# Mutating a nanobody against a LytTR family regulator

The target was a LytTR family transcriptional regulator from Rhodocytophaga rosea, possibly a single domain of it.

Target sequence: MLCLYSEEKETFVLTHDNKTYLIDLSLDKLAEQLPASLFFRANRKFIVAATIVNSMQADTYGKLLVHLKAHPKLPPNLTISRDKAPAFRQWLKR

Starting nanobody, numbered sequentially: QVQLQESGGGLVQAGGSLRLSCAASGNSRSLLLMGWYRQAPGKEREFVAAISLSGSTHYADSVKGRFTISRDNAKNTVYLQMNSLKPEDTAVYYCASILFNYWGQGTQVTVSS

Folding the sequences together gives this model.
Amino acid sequence: MLCLYSEEKETFVLTHDNKTYLIDLSLDKLAEQLPASLFFRANRKFIVAATIVNSMQADTYGKLLVHLKAHPKLPPNLTISRDKAPAFRQWLKR
Amino acid sequence: QVQLQESGGGLVQAGGSLRLSCAASGNSRSLLLMGWYRQAPGKEREFVAAISLSGSTHYADSVKGRFTISRDNAKNTVYLQMNSLKPEDTAVYYCASILFNYWGQGTQVTVSS
């Protein structure tokens, strides 16, 4: 599984075989249930697995710009807030 | 639309082993991410292990090296092999279809010292 995301108030999972499945739970509810070792709540729209992260760089304000693996249903990158950046770095080291 | 039935729990002495089974029925998307959680009396339910449909596995730190999650996709069954059991592993163990919020009724595991 690559990520879970919200689009038009619906929740989807993108799997390793590039399939998308509709899920009848919000990202908030999923963040409570999903194992934190597997997934990170990157922002309001995305929960990500480590396998879709290609690289990351900090900006001058301490936010992380995270470059994702190329996929038609994913944005090329995500922004992780300054407050979440240390947790994201620690999560990736696992 | 999904039913999960755990089995294999019981009483075992510390250092012993148990194998839990979770028989699942339902559509294939409900089985995308299957897992085991446990709840000891007076504690919150905690994550134990998860396995994806493709076979990728993850474990809580407290069980790494002792527990092994596996699945048999032909039987729609998920297993938890629990070795080197400790009294702190005593809990009700729940099988879950994590993405779809389906849960089994639980099976009691009791580890005596």

All structures and effects described here were computed, and remain predictions that no measurement has verified.

Mutant 1 carried p.Arg29Gln + p.Leu32Arg, both in CDR1. Both original residues packed against target Tyr21, and Arg29 also hydrogen-bonded to the backbone of target Leu22. The variant's predicted affinity decreased sharply, and no reliable binding pose emerged. Shortening Arg29 or placing a charge at the greasy Leu32 contact could have been responsible. The starting nanobody remained the parent sequence.

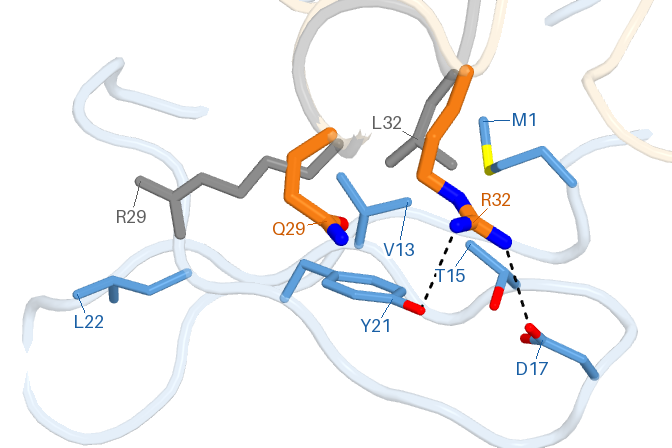
The p.Arg29Gln + p.Leu32Arg sites near target Tyr21 and Leu22, with old side chains gray, new ones orange and target residues blue. Throughout, dashed lines are the polar contacts of just the one model drawn; the discussion ignores those that don't recur across predictions.

Mutant 2 carried p.Arg29Lys + p.Ile98Arg. Arg29 contacted target Tyr21 and Leu22, while Ile98, in CDR3, hydrogen-bonded through its backbone to target Gln33. Introducing the pair greatly decreased predicted affinity, and it was discarded. The model could not place the binder confidently. Lysine lacks arginine's flat guanidinium group, and a long, charged residue may have suited position 98 poorly, but the effects were inseparable.

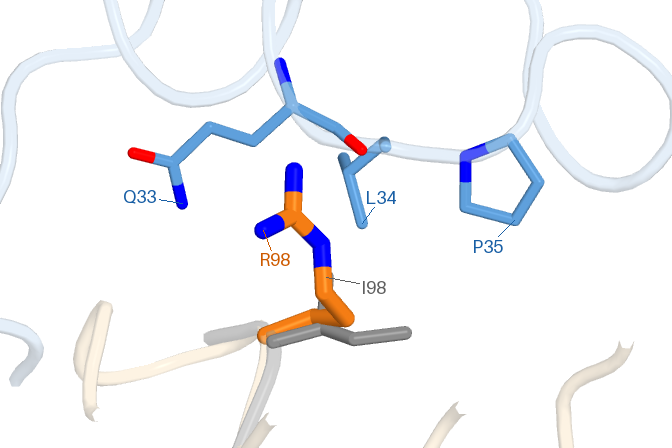
The p.Ile98Arg site, overlaid on the parent's pose, near target Gln33, Leu34 and Pro35.

Mutant 3 carried p.Leu32Thr + p.Leu99Ser. Leu32 lay against target Tyr21, and CDR3's Leu99 against target Met1, Val13 and Ile23. When both mutations went in, predicted affinity fell steeply, so the parent stayed. No dependable pose was found, plausibly because small polar side chains could not replace two hydrophobic contacts.

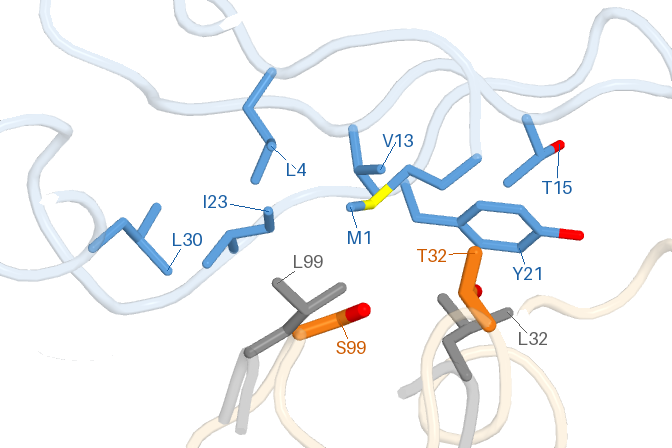
The p.Leu32Thr + p.Leu99Ser sites near target Met1, Val13, Tyr21 and Ile23.

Mutant 4 carried p.Leu32Gly alone, removing a side chain that touched target Tyr21. Predicted affinity went down, and the mutation was dropped. Gly32 made no persistent contact, and binder Leu99 lost target Val13 and Ile23. Leu32 therefore seemed to help seat CDR3 as well as making its own contact.

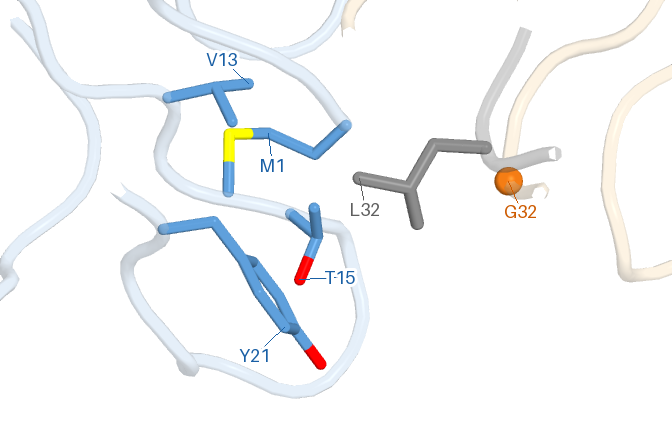
The p.Leu32Gly site near target Val13, Thr15 and Tyr21.

Mutant 5 carried p.His58Ser + p.Phe100Tyr. His58, in CDR2, packed against target Leu38, and Phe100, in CDR3, against target Ile23. This binder was predicted to outbind the parent sequence and replaced it. Ser58 kept Leu38, touched target Pro35 and hydrogen-bonded to target Ser37. Tyr100 kept Ile23 and hydrogen-bonded to the target's Leu22 backbone. Either new bond could have helped.

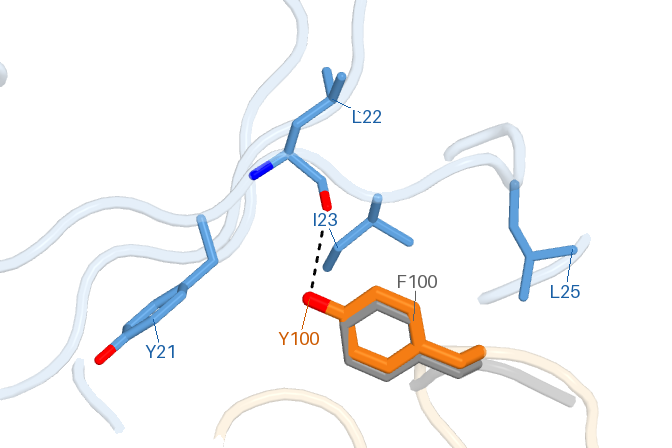
The p.Phe100Tyr site near target Tyr21, Leu22 and Ile23.

Mutant 6 carried p.Leu33Phe in CDR1, where leucine only grazed target Met1, Leu34, Pro35 and Phe39. The variant's predicted affinity decreased, and Leu33 was retained. The ring packed against all four residues and target Leu38, so the added contacts did not explain the result. Perhaps the rigid ring crowded the site.

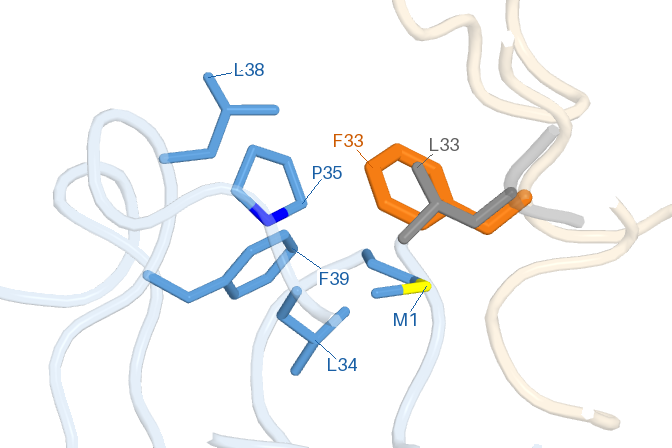
The p.Leu33Phe site near target Met1, Leu34, Pro35, Leu38 and Phe39.

Mutant 7 carried p.Leu99Val, changing the residue that met target Met1, Val13 and Ile23. Introducing valine greatly decreased predicted affinity, and it was rejected. The binder had no convincing pose. Valine is hydrophobic but shorter and branched nearer the backbone, so it probably could not reach as leucine did.

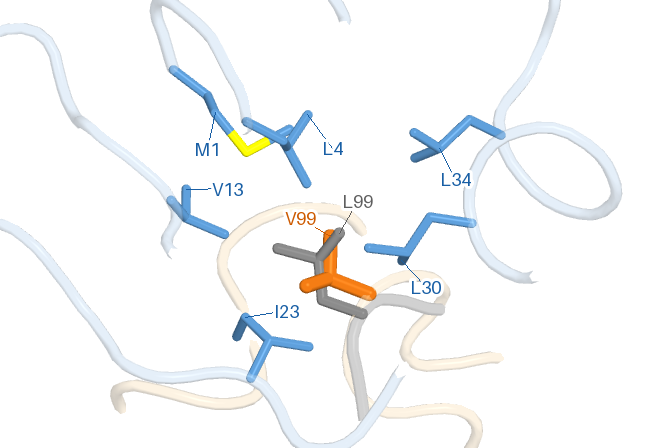
The p.Leu99Val site near target Met1, Val13 and Ile23.

Mutant 8 carried p.Leu99Trp, facing the same target Met1, Val13 and Ile23. With tryptophan in place, predicted affinity plunged, and leucine stayed. Again the pose was unresolved. Since both smaller and larger hydrophobic residues fared badly, this site appeared to select for shape.

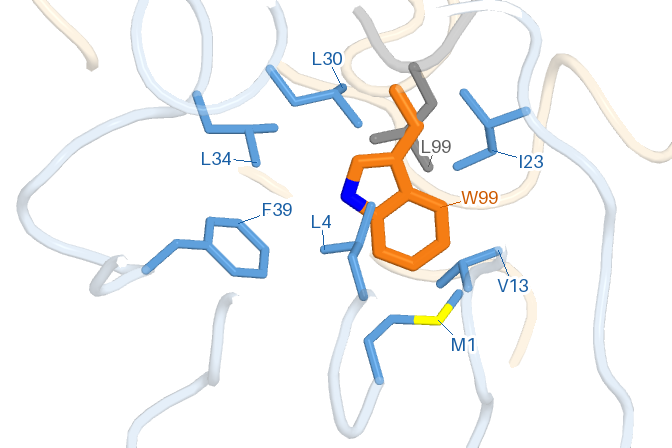
The p.Leu99Trp site near target Met1, Val13, Ile23 and Phe39.

Mutant 9 carried p.Ile98Pro + p.Tyr100Phe, the latter a reversion. Ile98 packed against target Gln33 and Leu34 and kept its backbone bond to Gln33. Tyr100 contacted target Leu22 and Ile23. Predicted affinity went up, making this the parent sequence. Pro98 preserved isoleucine's contacts, while Phe100 lost the hydrogen bond and rested against target Tyr21. Binder Leu99 exchanged target Val13 for Leu4 and Leu34, and binder Leu33 gained target Pro35. Proline may have stiffened CDR3 favorably, although neither mutation was tested alone.

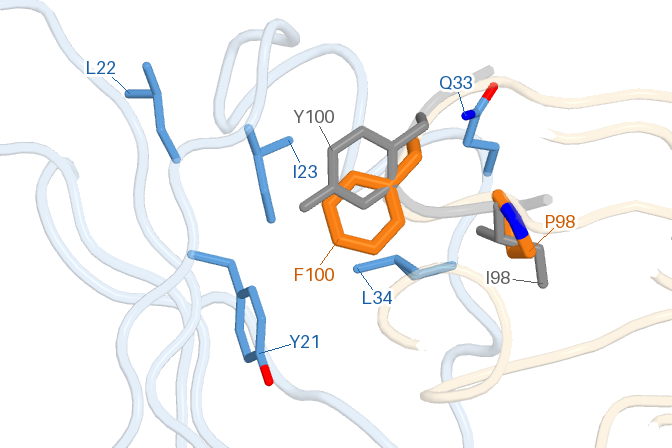
The p.Ile98Pro + p.Tyr100Phe sites near target Tyr21, Ile23, Gln33 and Leu34.

Mutant 10 carried p.Leu33Phe + p.Leu99Arg. Leu33 now touched target Met1 and Pro35, and Leu99 sat among target Met1, Leu4, Ile23 and Leu34. This binder was predicted to underperform the parent by far and was set aside. No trustworthy pose emerged. Burying a charge among nonpolar residues was probably costly, though Phe33 may have contributed.

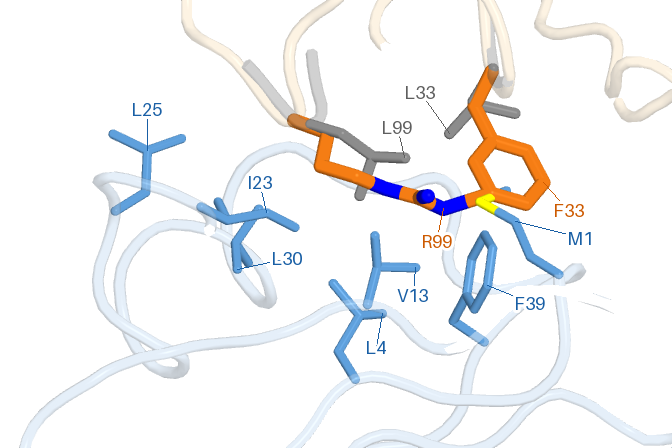
The p.Leu33Phe + p.Leu99Arg sites, overlaid on the parent's pose, near target Met1, Leu4, Ile23 and Phe39.

Mutant 11 carried p.Leu99Tyr, within that cluster of target Met1, Leu4, Ile23 and Leu34. The variant's predicted affinity decreased drastically, leaving the parent unchanged. Its placement was uncertain, but like tryptophan, tyrosine probably presented too broad and rigid a shape.

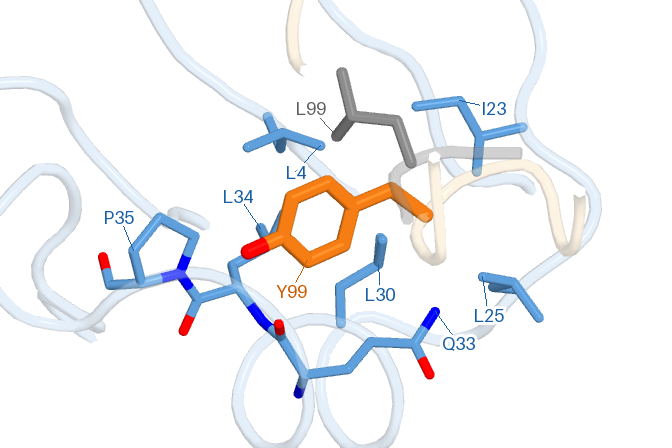
The p.Leu99Tyr site, overlaid on the parent's pose, near target Leu4, Ile23 and Leu34.

Mutant 12 carried p.Leu99His, replacing the same leucine and its hydrophobic contacts. Introducing histidine also greatly decreased predicted affinity, and it was not kept. No pose could be assigned reliably. Histidine is nearer leucine's size, but its flat, polar ring was presumably a poor match for aliphatic neighbors.

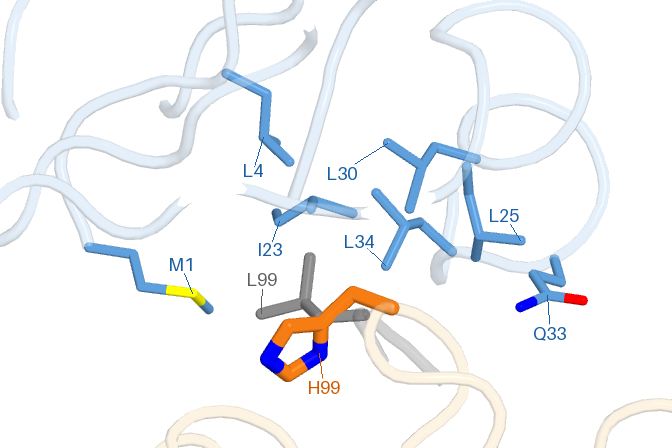
The p.Leu99His site, overlaid on the parent's pose, near target Met1, Leu4, Ile23 and Leu34.

Mutant 13 carried p.Ser54Ile in CDR2, where serine made no lasting target contact. When isoleucine went in, predicted affinity roughly held, and the parent was retained. Ile54 reached target His16, but binder Leu33 lost target Met1, and framework Lys64 approached the similarly charged target Arg94. These changes may have offset one another.

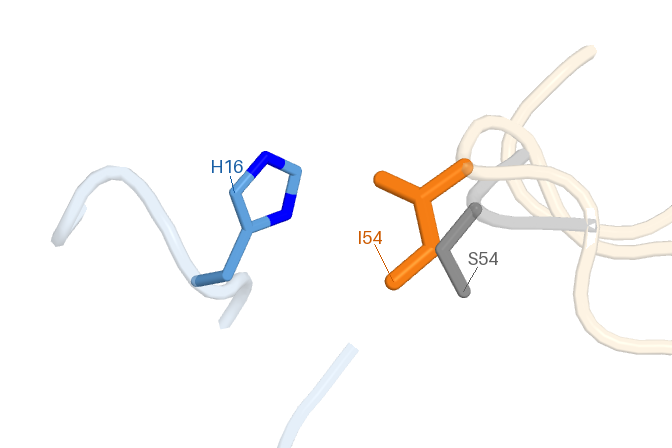
The p.Ser54Ile site near target His16.

Mutant 14 carried p.Ser58Met. Ser58 hydrogen-bonded to target Ser37 and packed against target Leu38. Predicted affinity went far down, so serine stayed. Met58 kept Leu38 but lacked the hydrogen bond. Binder Leu33 and Ala50 also lost target Pro35, and binder Leu99 lost target Leu4, suggesting that the longer side chain had shifted the binder.

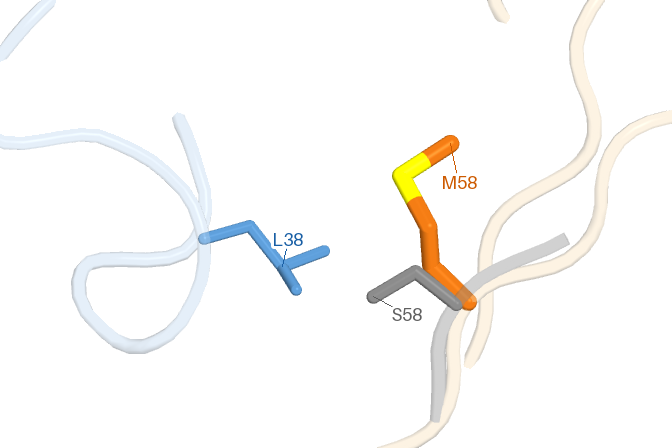
The p.Ser58Met site near target Leu38, with the parent overlaid on the mutant's pose.

Mutant 15 carried p.Leu33Phe alone, this time in the Pro98 parent, where Leu33 touched target Met1 and Pro35. This binder was predicted to underperform the parent and was discarded. Phe33 added target Leu34, Leu38 and Phe39, but binder Ala50 lost target Pro35 and binder Leu99 lost target Ile23. As in mutant 6, extra bulk may have spoiled the overall fit.

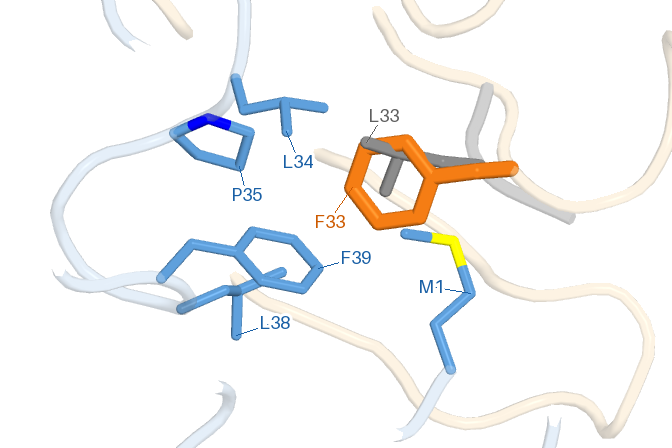
The p.Leu33Phe site near target Met1, Leu34, Pro35, Leu38 and Phe39.

Mutant 16 carried p.Thr57Ile in CDR2, where threonine just brushed target Leu38. The variant's predicted affinity increased, and it became the parent sequence. Ile57 made equally slight contact with Leu38, so the contacts offered no explanation.

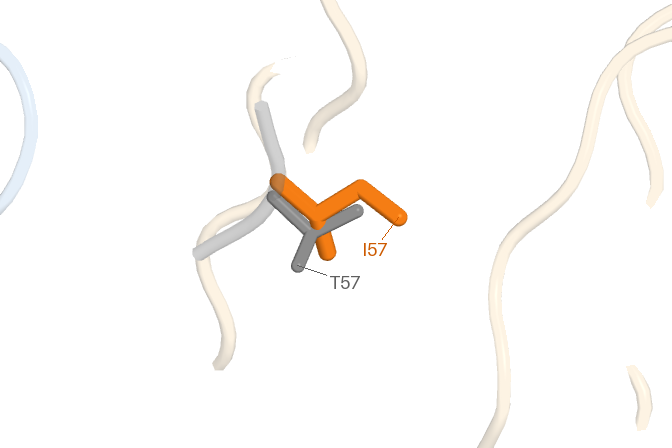
The p.Thr57Ile site, with no target residue close enough to be drawn.

The best design was mutant 16, which differed from the start by p.Thr57Ile + p.His58Ser + p.Ile98Pro. It was predicted to bind far better than the starting nanobody, with moderate confidence in the modelled interface.

Final sequence: QVQLQESGGGLVQAGGSLRLSCAASGNSRSLLLMGWYRQAPGKEREFVAAISLSGSISYADSVKGRFTISRDNAKNTVYLQMNSLKPEDTAVYYCASPLFNYWGQGTQVTVSS

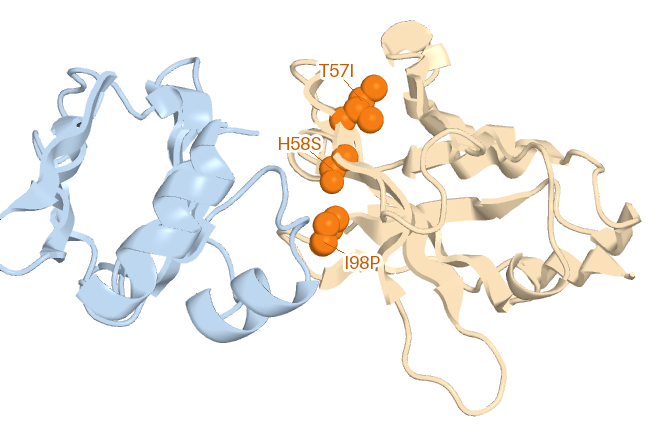
The final complex, with the target pale blue, the binder pale orange and the changed side chains as orange spheres.

Above all, the predictions favored leucine at binder position 99, fitted against target Met1, Leu4, Ile23 and Leu34. Every shorter, aromatic, polar or charged replacement tried there fared far worse. They also favored a hydrophobic side chain at 32, with Leu32 joining Arg29 and Phe100 around target Tyr21, although Arg29 was never changed alone. Leucine was preferred to phenylalanine at 33, beside target Met1 and Pro35.

Position 58 suited a small hydroxyl side chain that could bond to target Ser37. Proline at 98, which kept the backbone bond to target Gln33, and isoleucine at 57 were part of the best design, for less certain reasons. Framework Tyr37 and Phe47 supplied untested contacts with target Gln33 and Pro35. Overall, the predictions argued against glycine at 32, methionine at 58, and adding bulk at 33 merely to gain contacts.